# Designing a minibinder against the CDSP32 thioredoxin domain

The target is the thioredoxin domain of the chloroplastic thioredoxin-like protein CDSP32 from Arabidopsis thaliana.

Target sequence: HEEEGIEPDQLMGDVLYYGDNHSAVVQLHGRPDVEKLIDENRTGGKLIVLDVGLKHCGPCVKVYPTVLKLSRSMSETVVFARMNGDENDSCMEFLKDMNVIEVPTFLFIRDGEIRGRYVGSGKGELIGEILRYSGV

Starting binder sequence: QKELTKEERIAEFRELLIELIQILKEDAEDGIDYSHYPFDLLKESKKELAKVEAGEKSSNSARFRLYLIYARIKKRRKREAAAAAAQ

In silico complex, binder last:
């Protein structure tokens, strides 16, 4: 596992909430933020990958370095976003509405529609699903 | 329709806790063990229900953790019911 340019505080389990240091990944704090992001990308053909987790989630922390790396390398075709489902009521209601019962869950959104999801923290599986939904 | 009000969210969580507590008691009678959790799930659920009934606020982490546990238990029980019906 090689992580160029990633500081230790970006990999700590409790620092997923500290997303301001992760500028390539859009931090979402409620349903209005999700709706805004979807609207901003309704045209243009970019895939949104929404990483849904919790503040304290080992698998979420373990996969996040891959999310960060991909957010920088795929920025022309994919928009990466992150939400902590237990941050506030709006986040919790969004996750309930999406029937998220395991974390992390990655929602794949394109052209204003949720196209699918990946439940898990497997690096290779995540990359494969991103490529499939982005039409590569 | 309108978004859920604060009162409706509280009622939803209350009903979840009541059902979860009942499921945990039934599972205990059937020998289903939840000791793999790092806390006493039944005791924690009862504690949160007591808070809701007293008008006290549960932490976001407690609420969502119990929601996830409840959702997974319900999924397991649905799967088991479907399997039993297929026999």
């Amino acid at each position: 596992h090689e992580e160029e340019g990633i500081e230790p505080d970006q990999l700590m389990g409790d620092v997923l909430y500290y997303g301001d240091n992760h500028s390539a990944v859009v931090q979402l704090h409620g349903r209005p933020d999700v709706e805004k992001l979807i609207d901003e990308n309704r045209t243009g053909g970019k895939l949104i990958v929404l990483d849904v987790g919790l503040k304290h989630c080992g698998p979420c922390v373990k996969v996040y370095p891959t999310v960060l790396k991909l957010s920088r390398s795929m920025s022309e075709t994919v928009v990466f976003a992150r939400m902590n489902g237990d941050e506030n009521d709006s986040c919790m209601e969004f996750l309930k509405d999406m029937n998220v019962i395991e974390v992390p869950t990655f929602l794949f959104i394109r052209d204003g529609e949720i196209r699918g999801r990946y439940v898990g923290s497997g690096k290779g599986e995540l990359i494969g699903e991103i490529l499939r939904y982005s039409g590569v | 329709q309108k978004e859920l009000t604060k009162e409706e969210r509280i009622a939803e969580f209350r009903e979840l806790l009541i059902e979860l507590i009942q499921i945990l008691k039934e599972d205990a009678e059937d020998g289903i063990d939840y000791s793999h959790y790092p806390f006493d799930l039944l005791k924690e659920s009862k504690k949160e229900l007591a808070k809701v009934e007293a008008g006290e606020k549960s932490s976001n982490s407690a609420r969502f953790r119990l929601y996830l546990i409840y959702a997974r238990i319900k999924k397991r029980r649905k799967r088991e019911a479907a399997a039993a019906a297929a026999q």

All structures and binding changes here are computed predictions, not measurements.

## Helix 3 and the surface around target M92

The first variant makes the change R63M in the starting binder, our initial template (the best design so far). R63, in helix 3, forms a salt bridge with target D89 and rests against target M92. The result is a large predicted loss, and the binder can no longer be placed reliably. Methionine is long but uncharged, so the missing salt bridge is the likely cause.

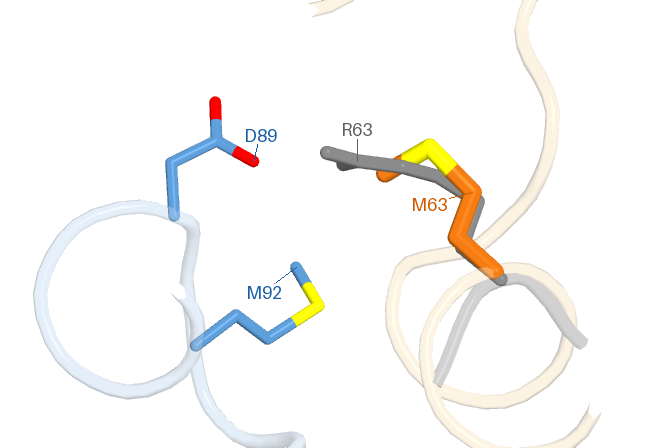
R63M overlaid on the template's pose near target D89 and M92, with the old side chain gray, the new one orange and target residues blue. Dashes in these pictures mark polar contacts in a single prediction; some don't hold up in repeat predictions, and the text doesn't count them.

Next door, F64L replaces a ring that sits against target L54, G85, D86, M92 and L95. This is predicted to stabilize the complex greatly, and the variant becomes the template. Leucine keeps the same partners, while binder N60 gains contact with target D86 and binder R72 with target E102. A smaller, still hydrophobic side chain probably lets the helix settle more closely.

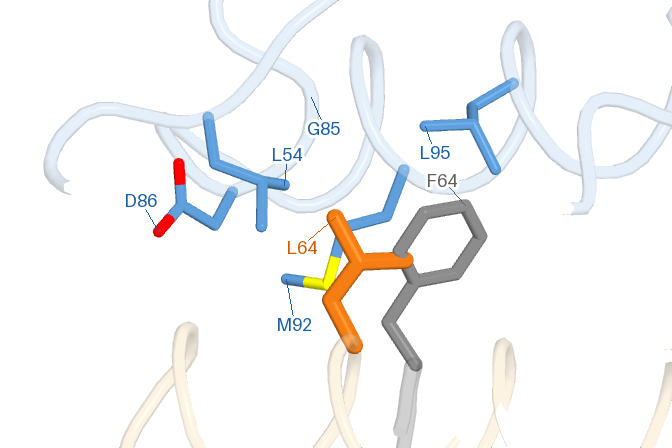
F64L with target L54, G85, D86, M92 and L95.

F13Y, P38D, S45V and N60P come together. Of the old residues, only N60 holds steadily to the target, touching D86 and M92 and hydrogen bonding to the backbone of E87. The set is predicted to be very damaging. P60 lies against target E87 and N88 without that hydrogen bond, and binder R72 loses its packing on target I101 and E102. Proline is the obvious suspect, although the other changes could disturb the binder's fold.

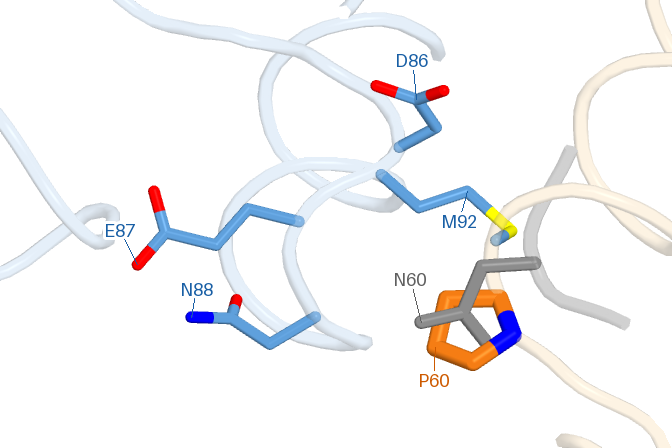
N60P with target D86, E87, N88 and M92.

## The N-terminal loop and the middle of helix 3

In the binder's N-terminal loop, L4E replaces a leucine that only grazes target E93. It is predicted to destabilize the complex. The glutamate ends up near E93, where like charges presumably repel, and binder N60 loses contact with target D86.

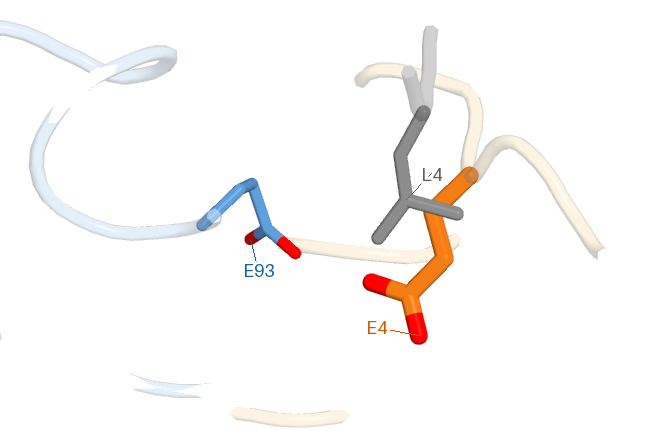
L4E beside target E93.

Another variant combines H36F, P38A, L64E and R65Q. Binder L64 occupies the target patch around L54 and M92, while the other positions have no lasting target contact. A large predicted loss follows, with no dependable binding mode. Putting a carboxylate on a largely hydrophobic patch, next to target D86, is a plausible cause, though it is not tested alone.

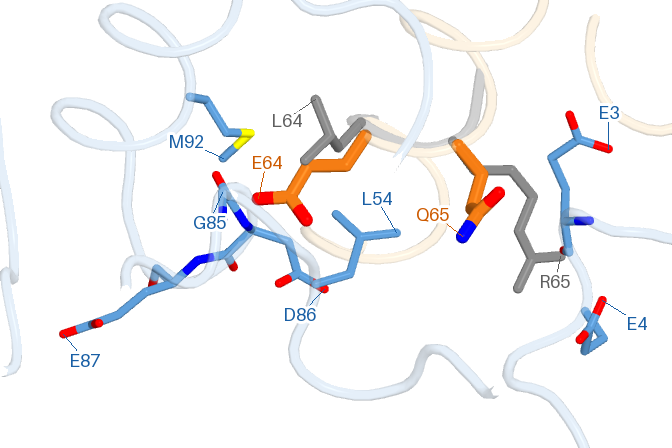
L64E and R65Q overlaid on the template's pose, with target residues including L54, G85, D86, E87 and M92.

L4K returns to the binder leucine that brushes target E93. This change is predicted to be advantageous and joins the template. Lysine lies against E93 and forms a salt bridge with it. Set beside L4E, this suggests that the sign of the charge matters here.

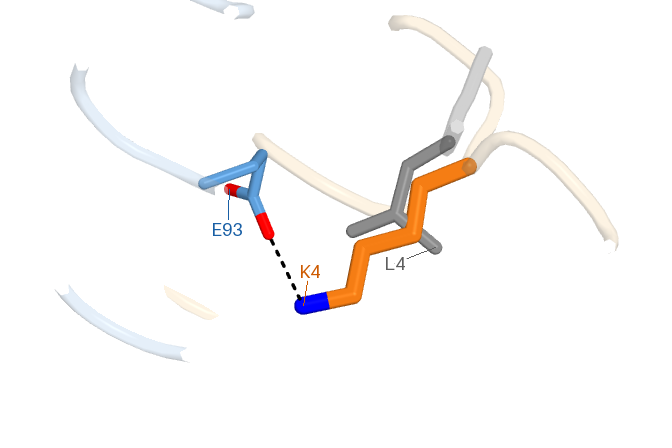
L4K beside target E93.

At the binder's tip, Q1K replaces a glutamine that touches target R31. Predicted binding is essentially unchanged, so the template keeps Q1. The lysine finds no regular partner, which suggests that the R31 contact is worth little.

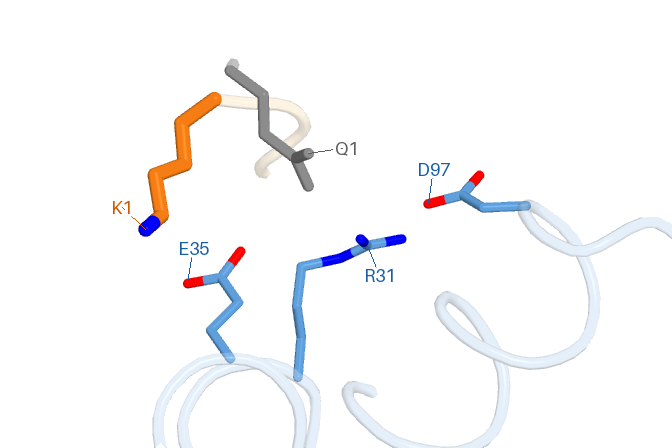
Q1K with target R31, E35 and D97.

L64K puts a positive charge in place of the binder leucine lying against target L54, G85, D86, M92 and L95. It is predicted to destabilize the complex severely, and no trustworthy arrangement emerges. Even with acidic D86 nearby, the likely cost of burying a charge argues for treating this site as hydrophobic.

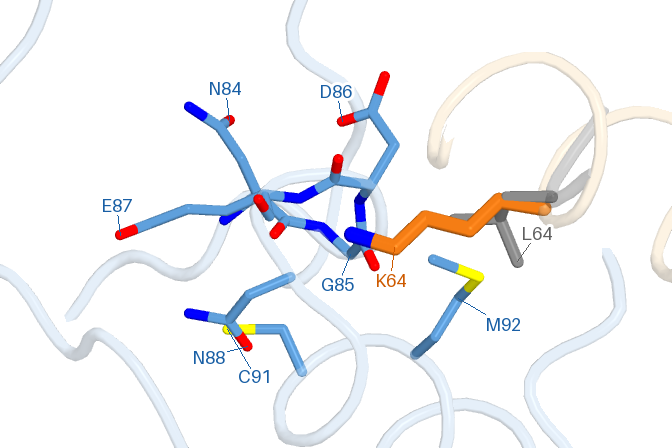
L64K overlaid on the template's pose, with target residues including G85, D86, E87 and M92.

## Helix 3 between target L54 and I101

One helical turn further on, L68V shortens the binder side chain that spans target L54 and I101. The predicted loss is large, and the binder's position becomes uncertain. Valine is probably too short to reach both, and its branch near the backbone suits a helix less well.

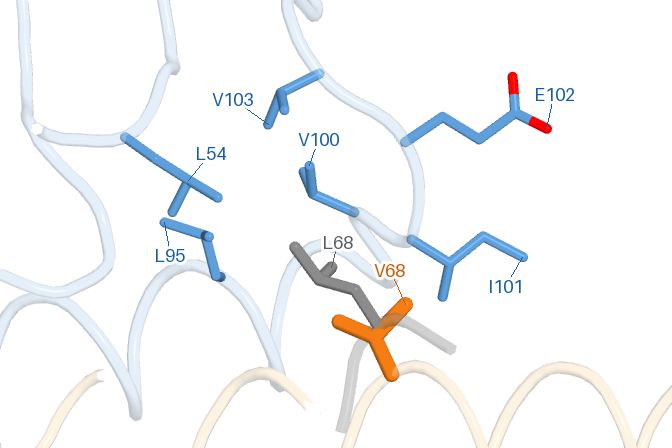
L68V with target residues including L54, I101 and V103.

Q1D, S61N, L64Q and R72H alter several binder contacts at once. Q1 touches target R31, S61 hydrogen bonds to D86, L64 fills the patch around M92, and R72 lies along I101 and E102. Together they are predicted to be highly damaging, leaving no convincing docked structure. A polar residue at 64 fits the earlier pattern, but the blame cannot be divided.

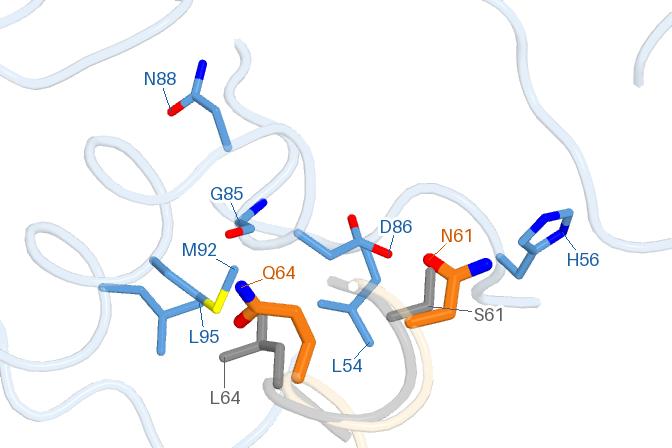
L64Q and S61N overlaid on the template's pose, with target residues including L54, D86, M92 and L95.

L68I swaps the binder leucine between target L54 and I101 for its isomer. The change is predicted to destabilize the complex strongly. Isoleucine keeps L54 but misses I101, while binder Y67 loses target L95 and binder R72 loses target E102. Since isoleucine and valine both branch at the beta carbon, shape and reach seem to matter beyond hydrophobicity.

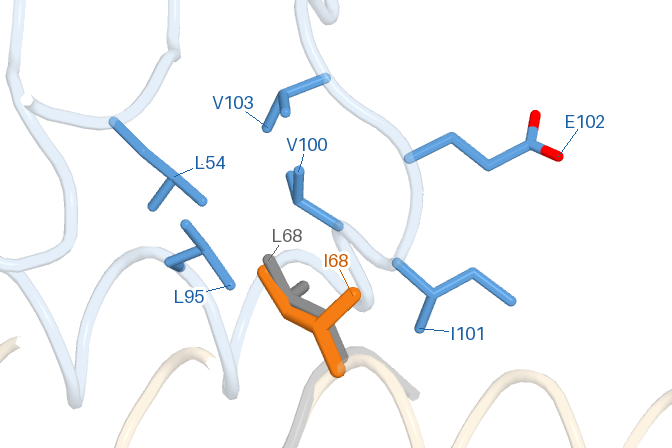
L68I with target residues including L54, L95, I101 and E102.

## Along the binding face of helix 3

K4A, R63I, Y67M and R72H make up the next variant. Binder K4 and R63 form salt bridges with target E93 and D89, Y67 rests on L95 and K96, and R72 contacts I101 and E102. The outcome is a heavy predicted loss with no reliable placement. Removing both salt bridges could explain much of it, though the other changes may contribute.

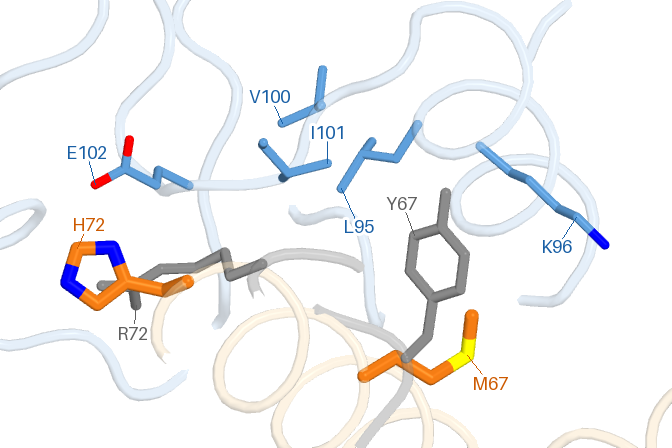
R72H and Y67M with target L95, K96, V100, I101 and E102.

R63V revisits the binder arginine that pairs with target D89 and touches M92. Valine is predicted to be damaging. It retains M92 but cannot pair with D89. Binder K4 also loses its salt bridge to target E93, and binder E3 approaches D89, gaining a backbone hydrogen bond but bringing like charges together. As with R63M, hydrophobic character appears unable to replace the positive charge.

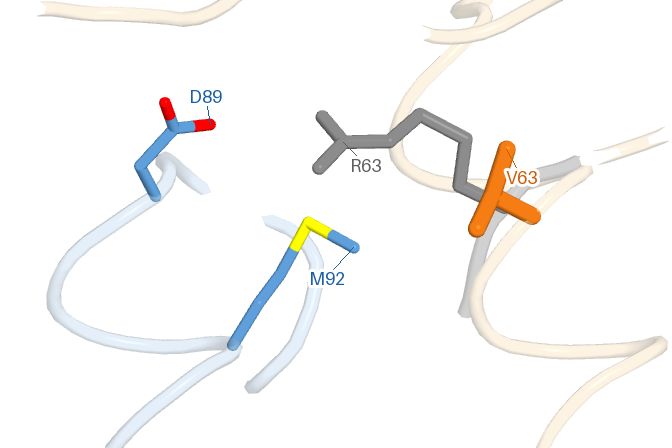
R63V with target D89 and M92.

A71V enlarges the binder alanine that faces target I101. This gives a predicted loss. Valine still touches I101, but binder Y67 loses target L95 and binder L68 loses target L54. The extra bulk may push the helix away from the surface.

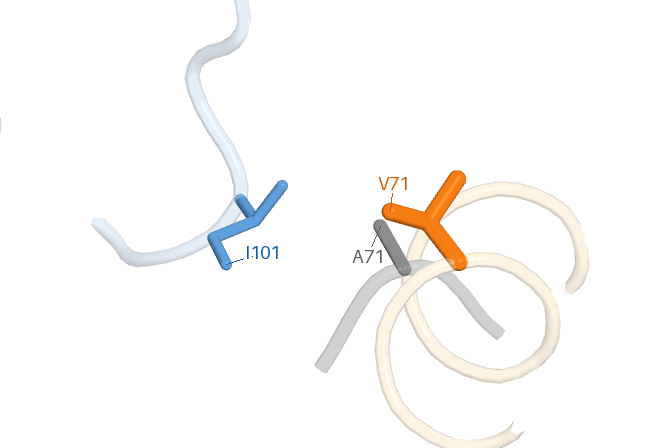
A71V against target I101.

Y67F removes the hydroxyl from the binder ring that lies on target L95 and K96. The complex is predicted to be greatly destabilized. Phenylalanine keeps K96 and loses L95. No hydrogen bond to the target is seen for the tyrosine, so the contacts hardly explain a loss this large.

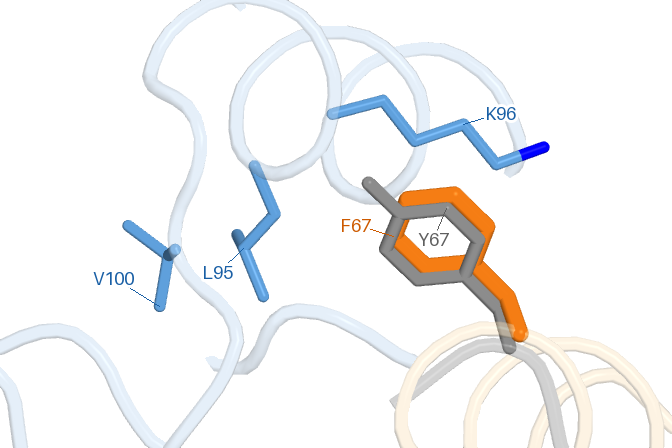
Y67F with target L95, K96 and V100.

Q1K, S58V, Y67W and L68M arrive as a group. Binder Q1 touches target R31, S58 has no steady partner, Y67 covers L95 and K96, and L68 spans L54 and I101. The combination brings a predicted gain, and all four changes enter the template.

W67 now contacts target K96, V100 and I101, and M68 reaches E102 and V103 as well as L54 and I101. K1 and V58 make no persistent target contact, while binder L64 lets go of target L95 and binder K75 largely leaves target I101. Wider coverage of the target loop by a larger ring and a flexible, unbranched chain is the likely benefit. Q1K alone made little difference earlier, but the other three are never separated.

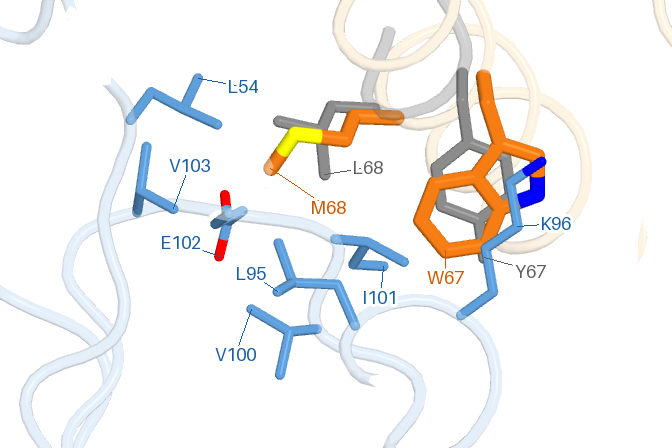
L68M and Y67W with target L54, L95, K96 and V100 through V103.

In this template, binder R65 touches target L54 and hydrogen bonds to the backbone of target H56. R65G removes that side chain. The change is predicted to be tolerated, with no clear gain, so R65 stays. Glycine has no steady target contact, while binder N60 picks up a hydrogen bond to the backbone of target D86. Either that compensates, or R65 contributes little.

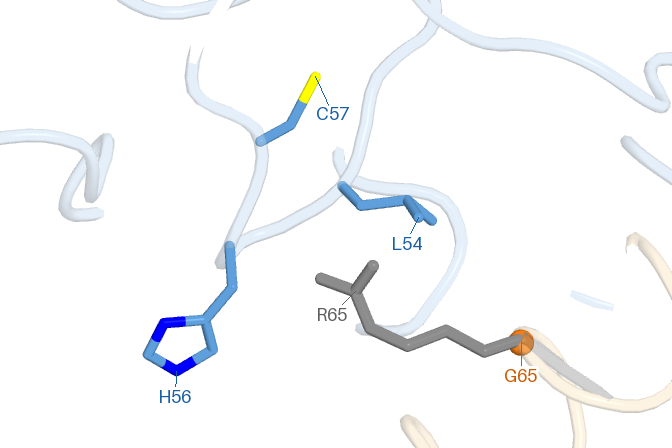
R65G with target L54, H56 and C57.

R9Y, N60T, L64K and K75R are made together. Binder R9, in helix 1, forms a salt bridge with target D89, N60 contacts M92 and the E87 backbone, L64 sits in its patch, and K75 just skims I101. The predicted loss is severe, and no credible binding mode remains. L64K alone did the same to an earlier template, so it may be sufficient here.

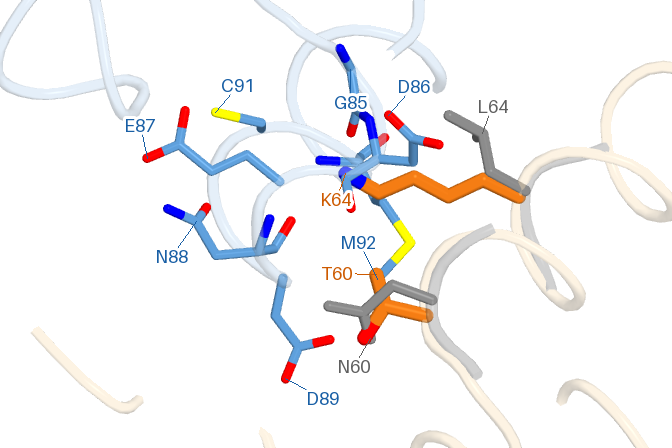
L64K and N60T overlaid on the template's pose, with target residues including G85, D86, E87 and M92.

## What this target wants from a binder

The best design carries Q1K, L4K, S58V, F64L, Y67W and L68M. It shows a large predicted gain over the start, with a confidently modelled interface.

Final binder sequence: KKEKTKEERIAEFRELLIELIQILKEDAEDGIDYSHYPFDLLKESKKELAKVEAGEKVSNSARLRLWMIYARIKKRRKREAAAAAAQ

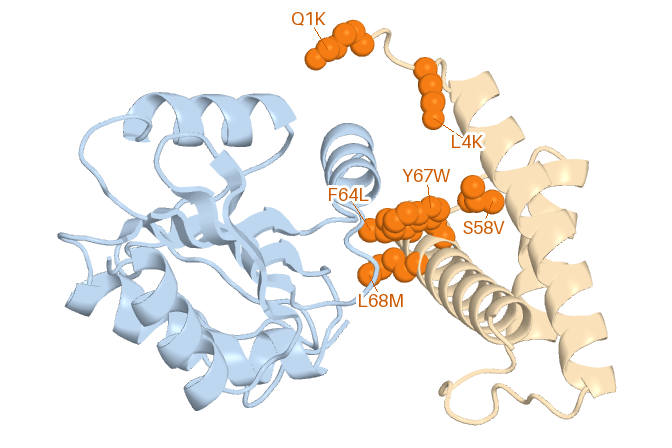
The whole final complex, with the target pale blue, the binder pale orange and side chains that differ from the start as orange spheres.

The predictions favor a hydrophobic face on binder helix 3 with carefully matched shapes. Position 64 prefers leucine to phenylalanine against target L54, G85, D86 and M92. Positions 67 and 68 do best as tryptophan and methionine, tested only together, covering target K96 and the V100 to V103 loop. Position 71 favors a small alanine against target I101.

Beside that face, the predictions favor positive charge toward the target's acidic helix. Binder R63 pairs with target D89, as does R9. Lysine is preferred at binder position 4, although its salt bridge to target E93 is not evident in the final model. Binder N60, S61 and R72 hydrogen bond to target E87, D86 and I101, respectively, but none is tested alone. Binder positions 1 and 65 appear more forgiving.

The changes to avoid, on these predictions, are charged and probably other polar residues at binder position 64, beta-branched residues at 68 or 71, phenylalanine at 67, hydrophobic replacements for R63, and a negative charge at position 4 facing target E93.